The surface this binder covers is a patch of strands and loops, mixing small, polar and charged side chains, on a PLAT domain-containing protein from Candidatus Omnitrophota. The binder is an antibody Fv. Every structure and binding outcome here is a computer prediction, not a measurement.

Target: MSLKNQFSVDVINCFLNTAEFAEVITYAPEGQAAKDINAIVVRGRLEPGSEDQGRGLQNQAEIYIANDATEGVTSVDKKDDRITLNDIEGTSREARIIEVLHNDEGAWHLLLGW

Starting binder: VH: EVQLVQSGAEVKKPGASVKVSCKASGYSFTGGIIYWVRQAPGQGLEWIGEIWFSSDRKNFNEKFKSRATLTVDTSTSTAYLELSSLRSEDTAVYYCARHEPRYYWGQGTLVTVSS VL: DIQMTQSPSSLSASVGDRVTITCKASQNIGNYLAWFQQKPGKAPKGLIRSANTLQSGVPSRFSGSGSGTDFTLTISSLQPEDFATYYCQQRQSIPQTFGQGTKVEIK

Here is the predicted structure of the unmutated complex.
């Protein structure tokens, strides 16, 4: 279980505000300017030959972003919002939101695919 | 390193169209956003719009929306701005720029509209 | 549209001076502000993103501060290569908009 999955909303927002745990992604609500926000990004395995090393697993990531108008977003349109982030190999990818895994007053937890 | 190389200067008459190209080179690039910005002589910068390279997502400054067409050719890593119904006030240097991780700018394309 | 107003529109300074340029947004843009440098006949060059994050390769004498509506670019010790026009840009909403520019000239 990752450190990110065990923390409360307040602790996740703290980690989102530190360079050690967060990376910058681009979030684009449909029809709005793309914005650069901090995210905690959870990626699949890097090593070939793992049983988890499928094309679907390589093309997916989970993110945590703030539920905040400035540091994140206050709404998520699963169908039409888009995200740019680096995949596990460092290649820039345009991702769609597959699922909203969780949301609360402090954070969104999203499953992304590309 | 990523470079954005734009097409050469153009001279057009009012009412014509111009198509400016912006070719990306360096890395294989499968996602990202290209912005288009212009600068009239002696003036500041004006955002025209943006296009996402792998999706067909586009956003426009409303001022240009009816006359501007943004396209990409992913096989050549080239973005295009076409501006139609040109007027003398469209005389400007047209820049493409890449959104993050670095905000790279093309060298600019001077478009002159004169009768 | 969000209006971006820079102050001053021009300034004269000597090498070694501390230079401060301000940028005011007509509404809250959080930290979605960038600073650019442009020399005559050249494309703009990125200096600062996200209000205070220095772009790679930009000298540490450049710094940015502010959030919301009031932003500042500071050059701590002006160098000969810093004489240029500086622009702020908001990246919060469409259309993205630029300040009118601040020309920094040699005294």
């Amino acid at each position: 279980m990752s450190l990110k999955n065990q923390f409360s909303v307040d602790v996740i927002n703290c980690f989102l505000n530190t360079a050690e745990f967060a990376e910058v992604i681009t979030y684009a609500p449909e029809g709005q300017a793309a914005k650069d926000i901090n995210a905690i990004v959870v990626r699949g395995r890097l090593e070939p030959g793992s049983e988890d090393q499928g094309r679907g697993l390589q093309n997916q990531a989970e993110i945590y972003i703030a539920n905040d108008a400035t540091e994140g977003v206050t709404s998520v349109d699963k169908k039409d919002d888009r995200i740019t982030l680096n995949d596990i190999e460092g290649t820039s990818r345009e991702a769609r939101i597959i699922e909203v895994l969780h949301n609360d007053e402090g954070a969104w937890h999203l499953l992304l695919g590309w | 390193e990523v470079q954005l190389v734009q097409s050469g200067a153009e001279v057009k008459k009012p009412g014509a169209s111009v198509k400016v190209s912006c070719k990306a080179s360096g890395y294989s690039f499968t996602g990202g956003i290209i912005y288009w910005v212009r600068q009239a002589p002696g003036q500041g910068l004006e955002w025209i719009g943006e296009i996402w390279f792998s999706s067909d997502r586009k956003n426009f400054n409303e001022k240009f929306k009816s006359r501007a067409t943004l396209t990409v050719d992913t096989s050549t890593s080239t973005a295009y701005l076409e501006l139609s119904s040109l007027r003398s006030e469209d005389t400007a240097v047209y820049y493409c720029a890449r959104h993050e991780p670095r905000y790279y700018w093309g060298q600019g394309t001077l478009v002159t509209v004169s009768s | 549209d969000i209006q971006m107003t820079q102050s001053p529109s021009s300034l004269s300074a000597s090498v070694g001076d501390r230079v401060t340029i301000t940028c005011k947004a007509s509404q809250n843009i959080g930290n979605y502000l960038a600073w650019f440098q442009q020399k005559p006949g050249k494309a703009p060059k990125g200096l600062i993103r996200s209000a205070n994050t220095l772009q790679s390769g930009v000298p540490s004498r450049f710094s940015g501060s502010g959030s919301g509506t009031d932003f500042t670019l500071t050059i701590s010790s002006l160098q000969p290569e810093d004489f240029a026009t500086y622009y702020c840009q908001q990246r919060q909403s469409i259309p993205q908009t630029f300040g009118q520019g601040t020309k920094v000239e040699i005294k």

H: and L: mark the binder's heavy and light chains, each numbered sequentially, and residues without a prefix belong to the target. Each candidate is made from and compared with the parent sequence, the best design up to that point.

## Candidate 1

Q: What happens to binding when the binder carries L:I94V?

A: Binding is predicted to deteriorate, so the parent sequence stands. In CDR-L3, L:I94 rests against the loop residues Q32 and A33. With valine, the binder cannot be placed reliably on the target. Valine is one carbon smaller and may not reach far enough to cover this loop.

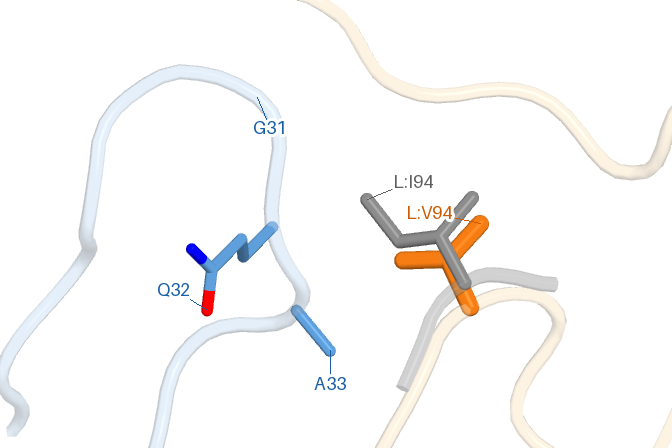
L:I94V beside the target's G31, Q32 and A33, with the old side chain gray, the new one orange and target residues blue. Each close-up shows one of several predicted models, with close polar atoms joined by dashes; the text follows the consensus of the predictions, so the two can differ.

## Candidate 2

Q: Does L:G30N sacrifice binding strength?

A: No, predicted strength improves, and the mutation is kept. The CDR-L1 glycine only grazes T70, while asparagine brushes both A69 and T70. Nearby, L:N31 settles against T70, and L:Y32 gains a hydrogen bond to K35 while losing touch with I37. H:H99 also meets A34. The benefit may come from these shifts more than from asparagine's own light contacts.

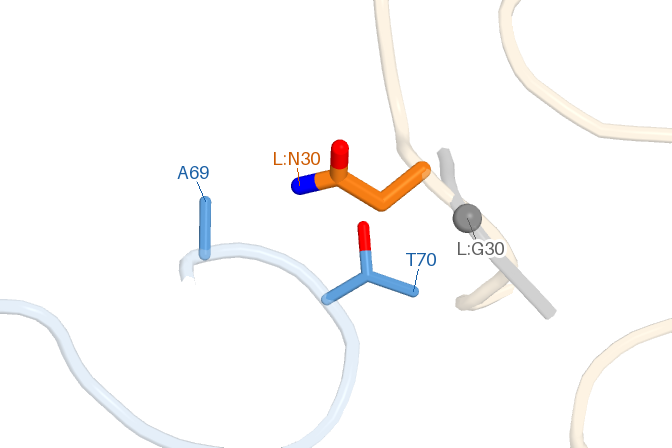
L:G30N with the target's A69 and T70.

## Candidate 3

Q: What is L:R91K likely to do to binding?

A: Likely diminish it greatly, and it is dropped. In CDR-L3, L:R91 forms a salt bridge with D36 in the starting design, but in the parent sequence it only skims A33 and A34. Lysine keeps the charge, yet no dependable model of the complex emerges. Such faint contacts do not explain so large a loss.

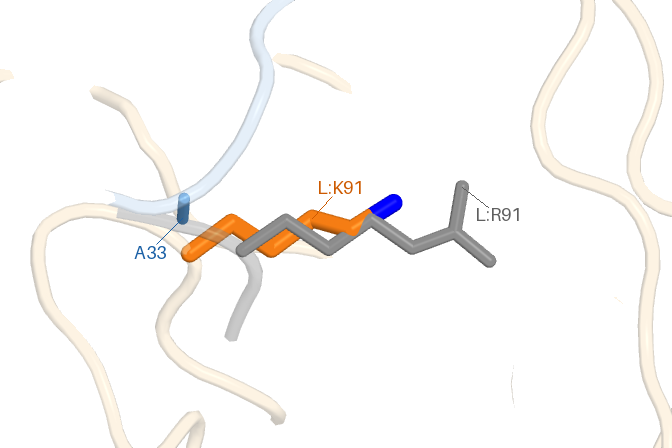
L:R91K near the target's A33.

## Candidate 4

Q: Does the L:R91S variant bind less well than the parent sequence?

A: Yes, it is predicted to bind less well, so arginine stays. Its light touch on A33 and A34 gives way to an unresolved interface. Serine removes both length and charge but costs less than lysine, so charge alone cannot explain the preference. Arginine's broad guanidinium group may help support the surrounding loops.

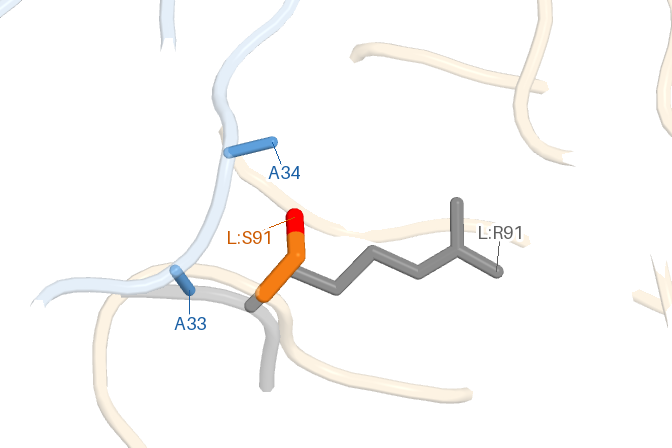
L:R91S with the target's A33 and A34.

## Candidate 5

Q: Weaker or stronger: the binder with H:Y103R?

A: Weaker, by prediction, and the parent sequence is retained. H:Y103, in CDR-H3, has no lasting contact with the target, yet arginine leaves the binder's placement uncertain. No direct contact accounts for this. The aromatic ring may help shape its own loop.

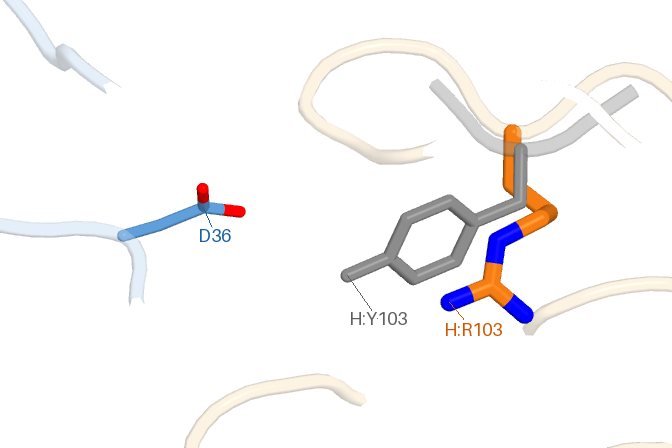
H:Y103R and the target's D36.

## Candidate 6

Q: What is the predicted effect of H:G31L on binding?

A: Negative, and strongly so. This CDR-H1 glycine lies lightly against the strand bearing S92 and E94, and with leucine no convincing complex forms. A bulky side chain may crowd that approach or disallow a backbone bend that glycine permits. Glycine stays.

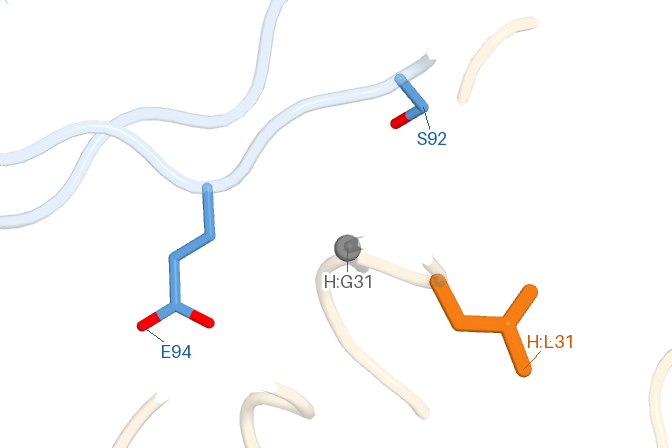
H:G31L beside the target's S92 and E94.

## Candidate 7

Q: What happens to binding when the binder carries H:T30G?

A: Binding probably improves, and this becomes the parent sequence. The CDR-H1 threonine hydrogen-bonds to the backbone of S92, whereas glycine merely brushes T91 and S92. However, H:R98 gains a hydrogen bond to S92. Removing the branched side chain may let the loop settle more comfortably along the strand.

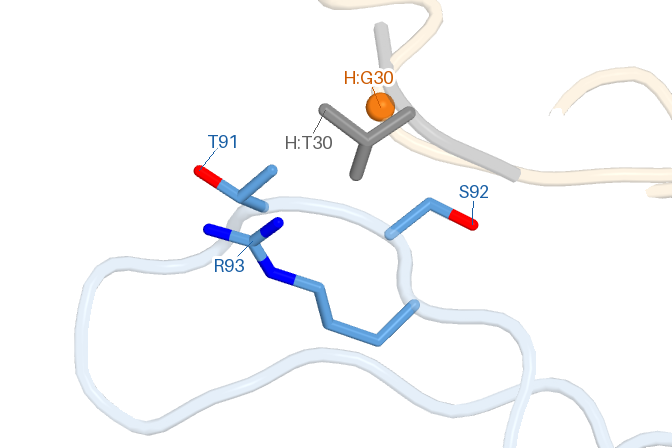
H:T30G with the target's T91, S92 and R93.

## Candidate 8

Q: Do H:H99R and L:Q92N together sacrifice binding strength?

A: Yes, much predicted strength is sacrificed, and neither is kept. In CDR-H3, H:H99 lies against T26 and D36 and hydrogen-bonds to D36, while L:Q92 in CDR-L3 just grazes A33. The double mutant has no trustworthy binding position. Arginine could pair with an aspartate but may be too long here, although this candidate cannot separate the two mutations.

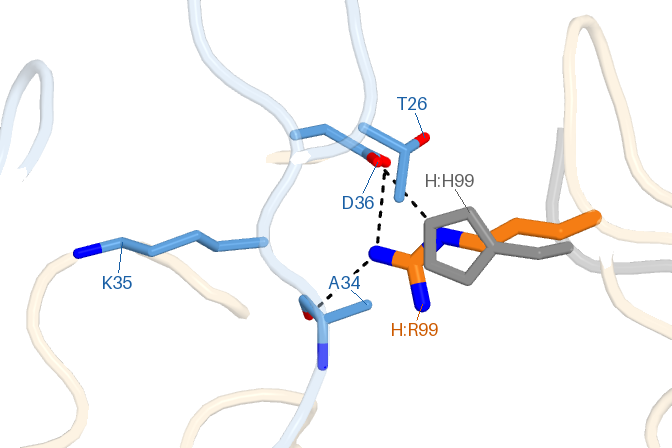
H:H99R among the target's T26, A34, K35 and D36.

## Candidate 9

Q: What are H:S54I and L:N31K likely to do to binding?

A: Likely enhance it, and both are carried forward. In CDR-H2, isoleucine keeps serine's packing and backbone hydrogen bond with E94. In CDR-L1, asparagine's contact with T70 gives way to a salt bridge between lysine and E71.

Elsewhere, H:G30 bonds backbone to backbone with S92, H:R57 meets E30, and L:Y32 loses its hydrogen bond to K35. H:E100 also leaves D36, ending a close approach of like charges. The salt bridge and the eased repulsion are both plausible benefits, but neither mutation can be credited alone from this result.

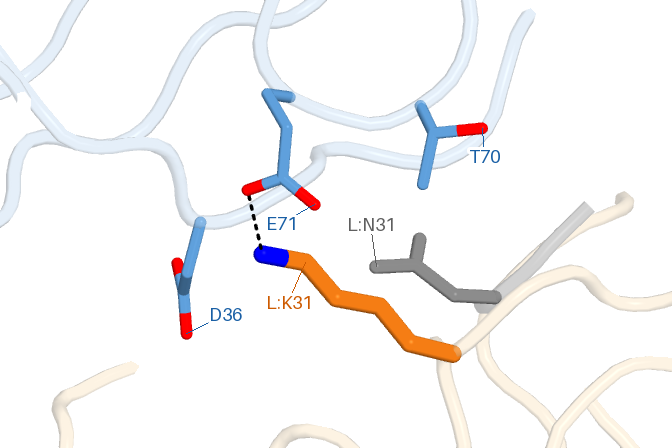
L:N31K with the target's D36, T70 and E71.

## Candidate 10

Q: Does the L:S93R variant bind less well than the parent sequence?

A: No, it is expected to bind about as well, and the parent sequence is unchanged. Serine and arginine alike only skim A33 from CDR-L3. The added length and charge apparently find no partner.

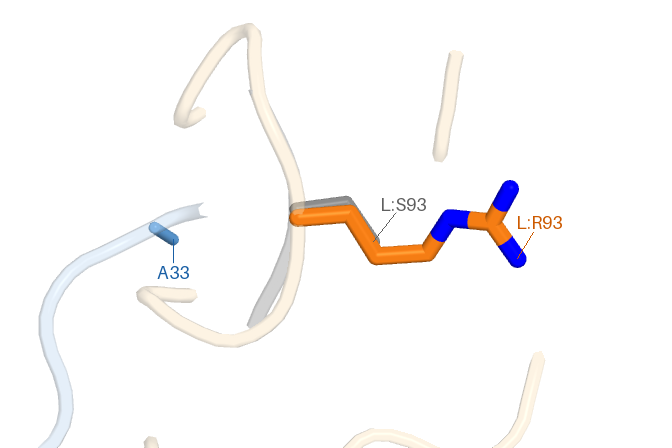
L:S93R near the target's A33.

## Candidate 11

Q: Weaker or stronger: the binder with H:G31H and H:W52M?

A: Far weaker in the prediction, so both are discarded. The backbone of H:G31 now hydrogen-bonds with S92, and H:W52 in CDR-H2 spreads across A28, R82, I83, T84 and E94. The mutant's interface cannot be modelled with confidence. Histidine may crowd the strand, as suspected for leucine, and methionine lacks tryptophan's broad, flat face. Either could be responsible.

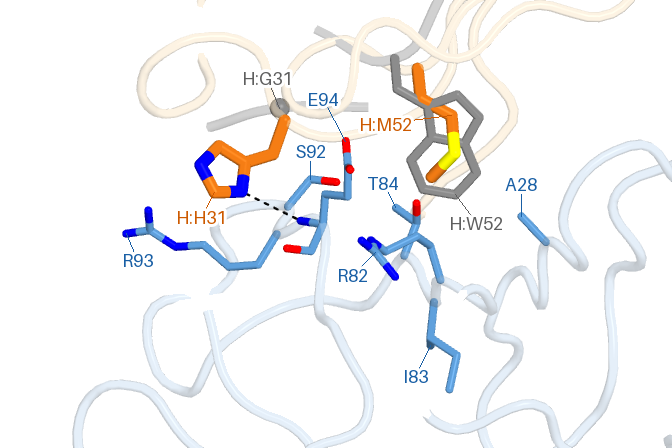
H:W52M and H:G31H with the target's A28, R82, I83, T84, S92, R93 and E94.

## Candidate 12

Q: What is the predicted effect of L:Y32W on binding?

A: Positive, and it joins the parent sequence. The CDR-L1 tyrosine rests on K35 and hydrogen-bonds to the backbone of T70. Tryptophan gives up that bond but lies across K35, D36 and I37. L:Q92 gains a backbone hydrogen bond to K35 and L:Q96 meets A33, while H:S28 loses a backbone bond with S92. Wider coverage of the strand seems to outweigh the lost bonds.

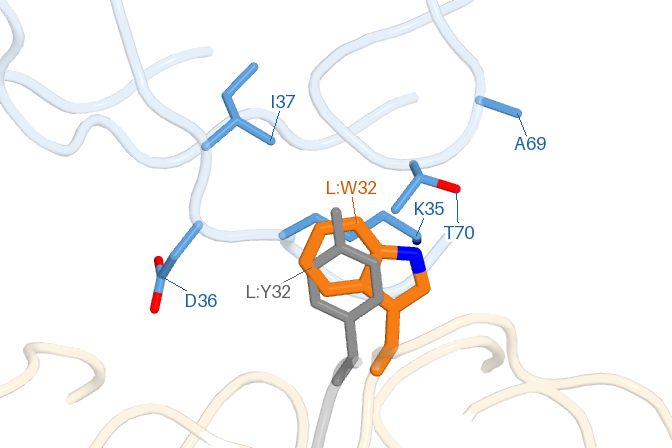
L:Y32W with the target's K35, D36, I37, A69 and T70.

## Candidate 13

Q: What happens to binding when the binder carries H:F29M?

A: Binding probably stays level, and the mutation is not adopted. The CDR-H1 phenylalanine scarcely reaches S92, and methionine makes no consistent contact. H:R57 loses touch with E30, and L:W32 with D36, at no clear cost. This position probably faces into the antibody, where either hydrophobic side chain can serve.

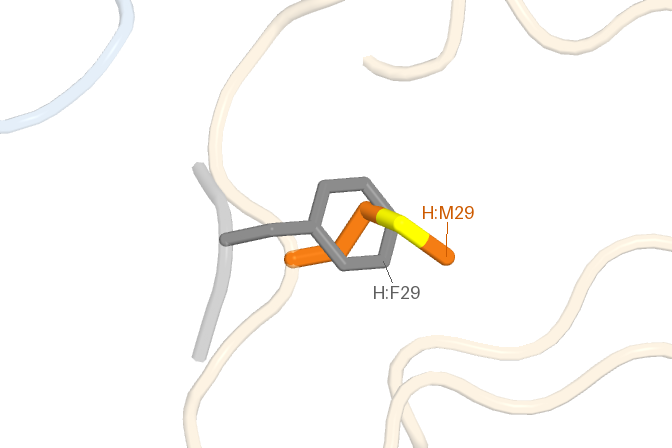
H:F29M, with no target residue close enough to be drawn.

## Candidate 14

Q: Does L:Q92N on its own sacrifice binding strength?

A: No, predicted strength is roughly preserved, and the parent sequence stands. Glutamine and asparagine both hydrogen-bond to K35 through their backbone, so shortening the side chain plausibly matters little. The contact between L:Q96 and A33 is lost. This points to H:H99R as the likelier cause of candidate 8's loss, though the parent sequence has since changed.

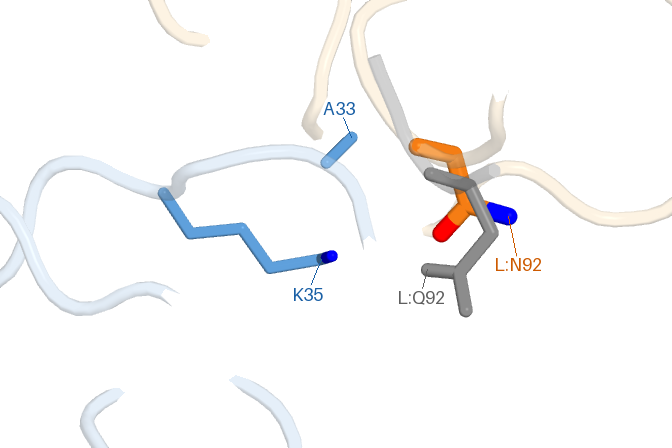
L:Q92N beside the target's A33 and K35.

## Candidate 15

Q: What is L:K31N likely to do to binding?

A: Likely diminish it, so lysine stays. Both side chains lie against T70, but only lysine forms a salt bridge with E71. This reversal isolates one of candidate 9's mutations and supports the value of that charge pair. It leaves the contribution of H:S54I unknown.

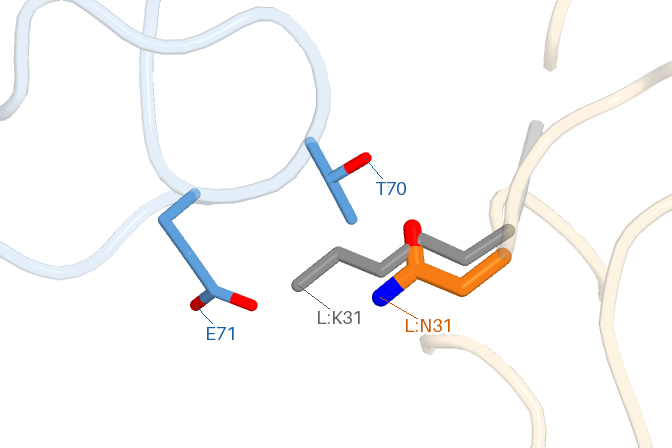
L:K31N with the target's T70 and E71.

## Candidate 16

Q: Does the variant with H:W52Q and H:I54N bind less well than the parent sequence?

A: Yes, it is predicted to bind far less well, and neither mutation is kept. Glutamine retains tryptophan's contacts with R82 and E94 but loses A28, I83 and T84. Asparagine preserves isoleucine's packing and backbone bond with E94. H:N59 gains contact with the target's G31, while H:G32 loses its backbone bond to E94. Losing the large ring is the likelier cause, though neither mutation is tested alone.

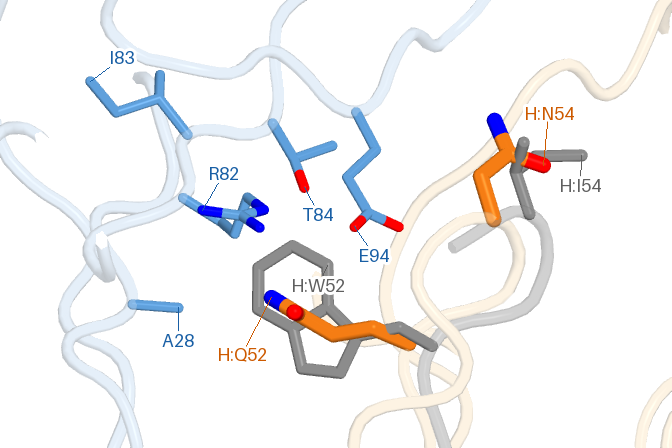
H:W52Q and H:I54N with the target's A28, R82, I83, T84 and E94.

## What the target wants

The best design is candidate 12, which carries H:T30G, H:S54I, L:G30N, L:N31K and L:Y32W. It is predicted to bind far better than the starting binder, with a confidently modelled interface.

Final binder: VH: EVQLVQSGAEVKKPGASVKVSCKASGYSFGGGIIYWVRQAPGQGLEWIGEIWFISDRKNFNEKFKSRATLTVDTSTSTAYLELSSLRSEDTAVYYCARHEPRYYWGQGTLVTVSS VL: DIQMTQSPSSLSASVGDRVTITCKASQNINKWLAWFQQKPGKAPKGLIRSANTLQSGVPSRFSGSGSGTDFTLTISSLQPEDFATYYCQQRQSIPQTFGQGTKVEIK

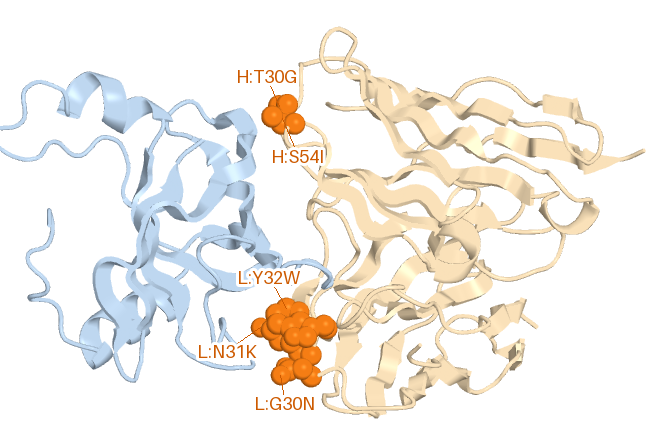
The whole final complex, with the target pale blue, the binder pale orange and side chains that differ from the start as orange spheres.

The predictions favor a close backbone approach to the strand bearing S92 and E94. Glycine suits H:30 and H:31, and the backbones of H:G32 and H:F53 through H:S55 hydrogen-bond to E94. They also favor broad aromatic faces, with L:W32 over K35 to I37 and probably H:W52 over A28 and R82 to T84.

Among the other positions, the predictions favor lysine at L:31 to pair with E71, asparagine over glycine at L:30, isoleucine over valine at L:94, and probably histidine at H:99 to bond with D36. L:R91 and H:Y103 are best retained despite having little or no direct contact.

The changes to avoid are bulk at H:31, probably a smaller side chain at H:52, and positive charge added without a well-placed partner, which brings no predicted gain. H:29, L:92 and L:93 tolerate the substitutions tried but show no benefit from them.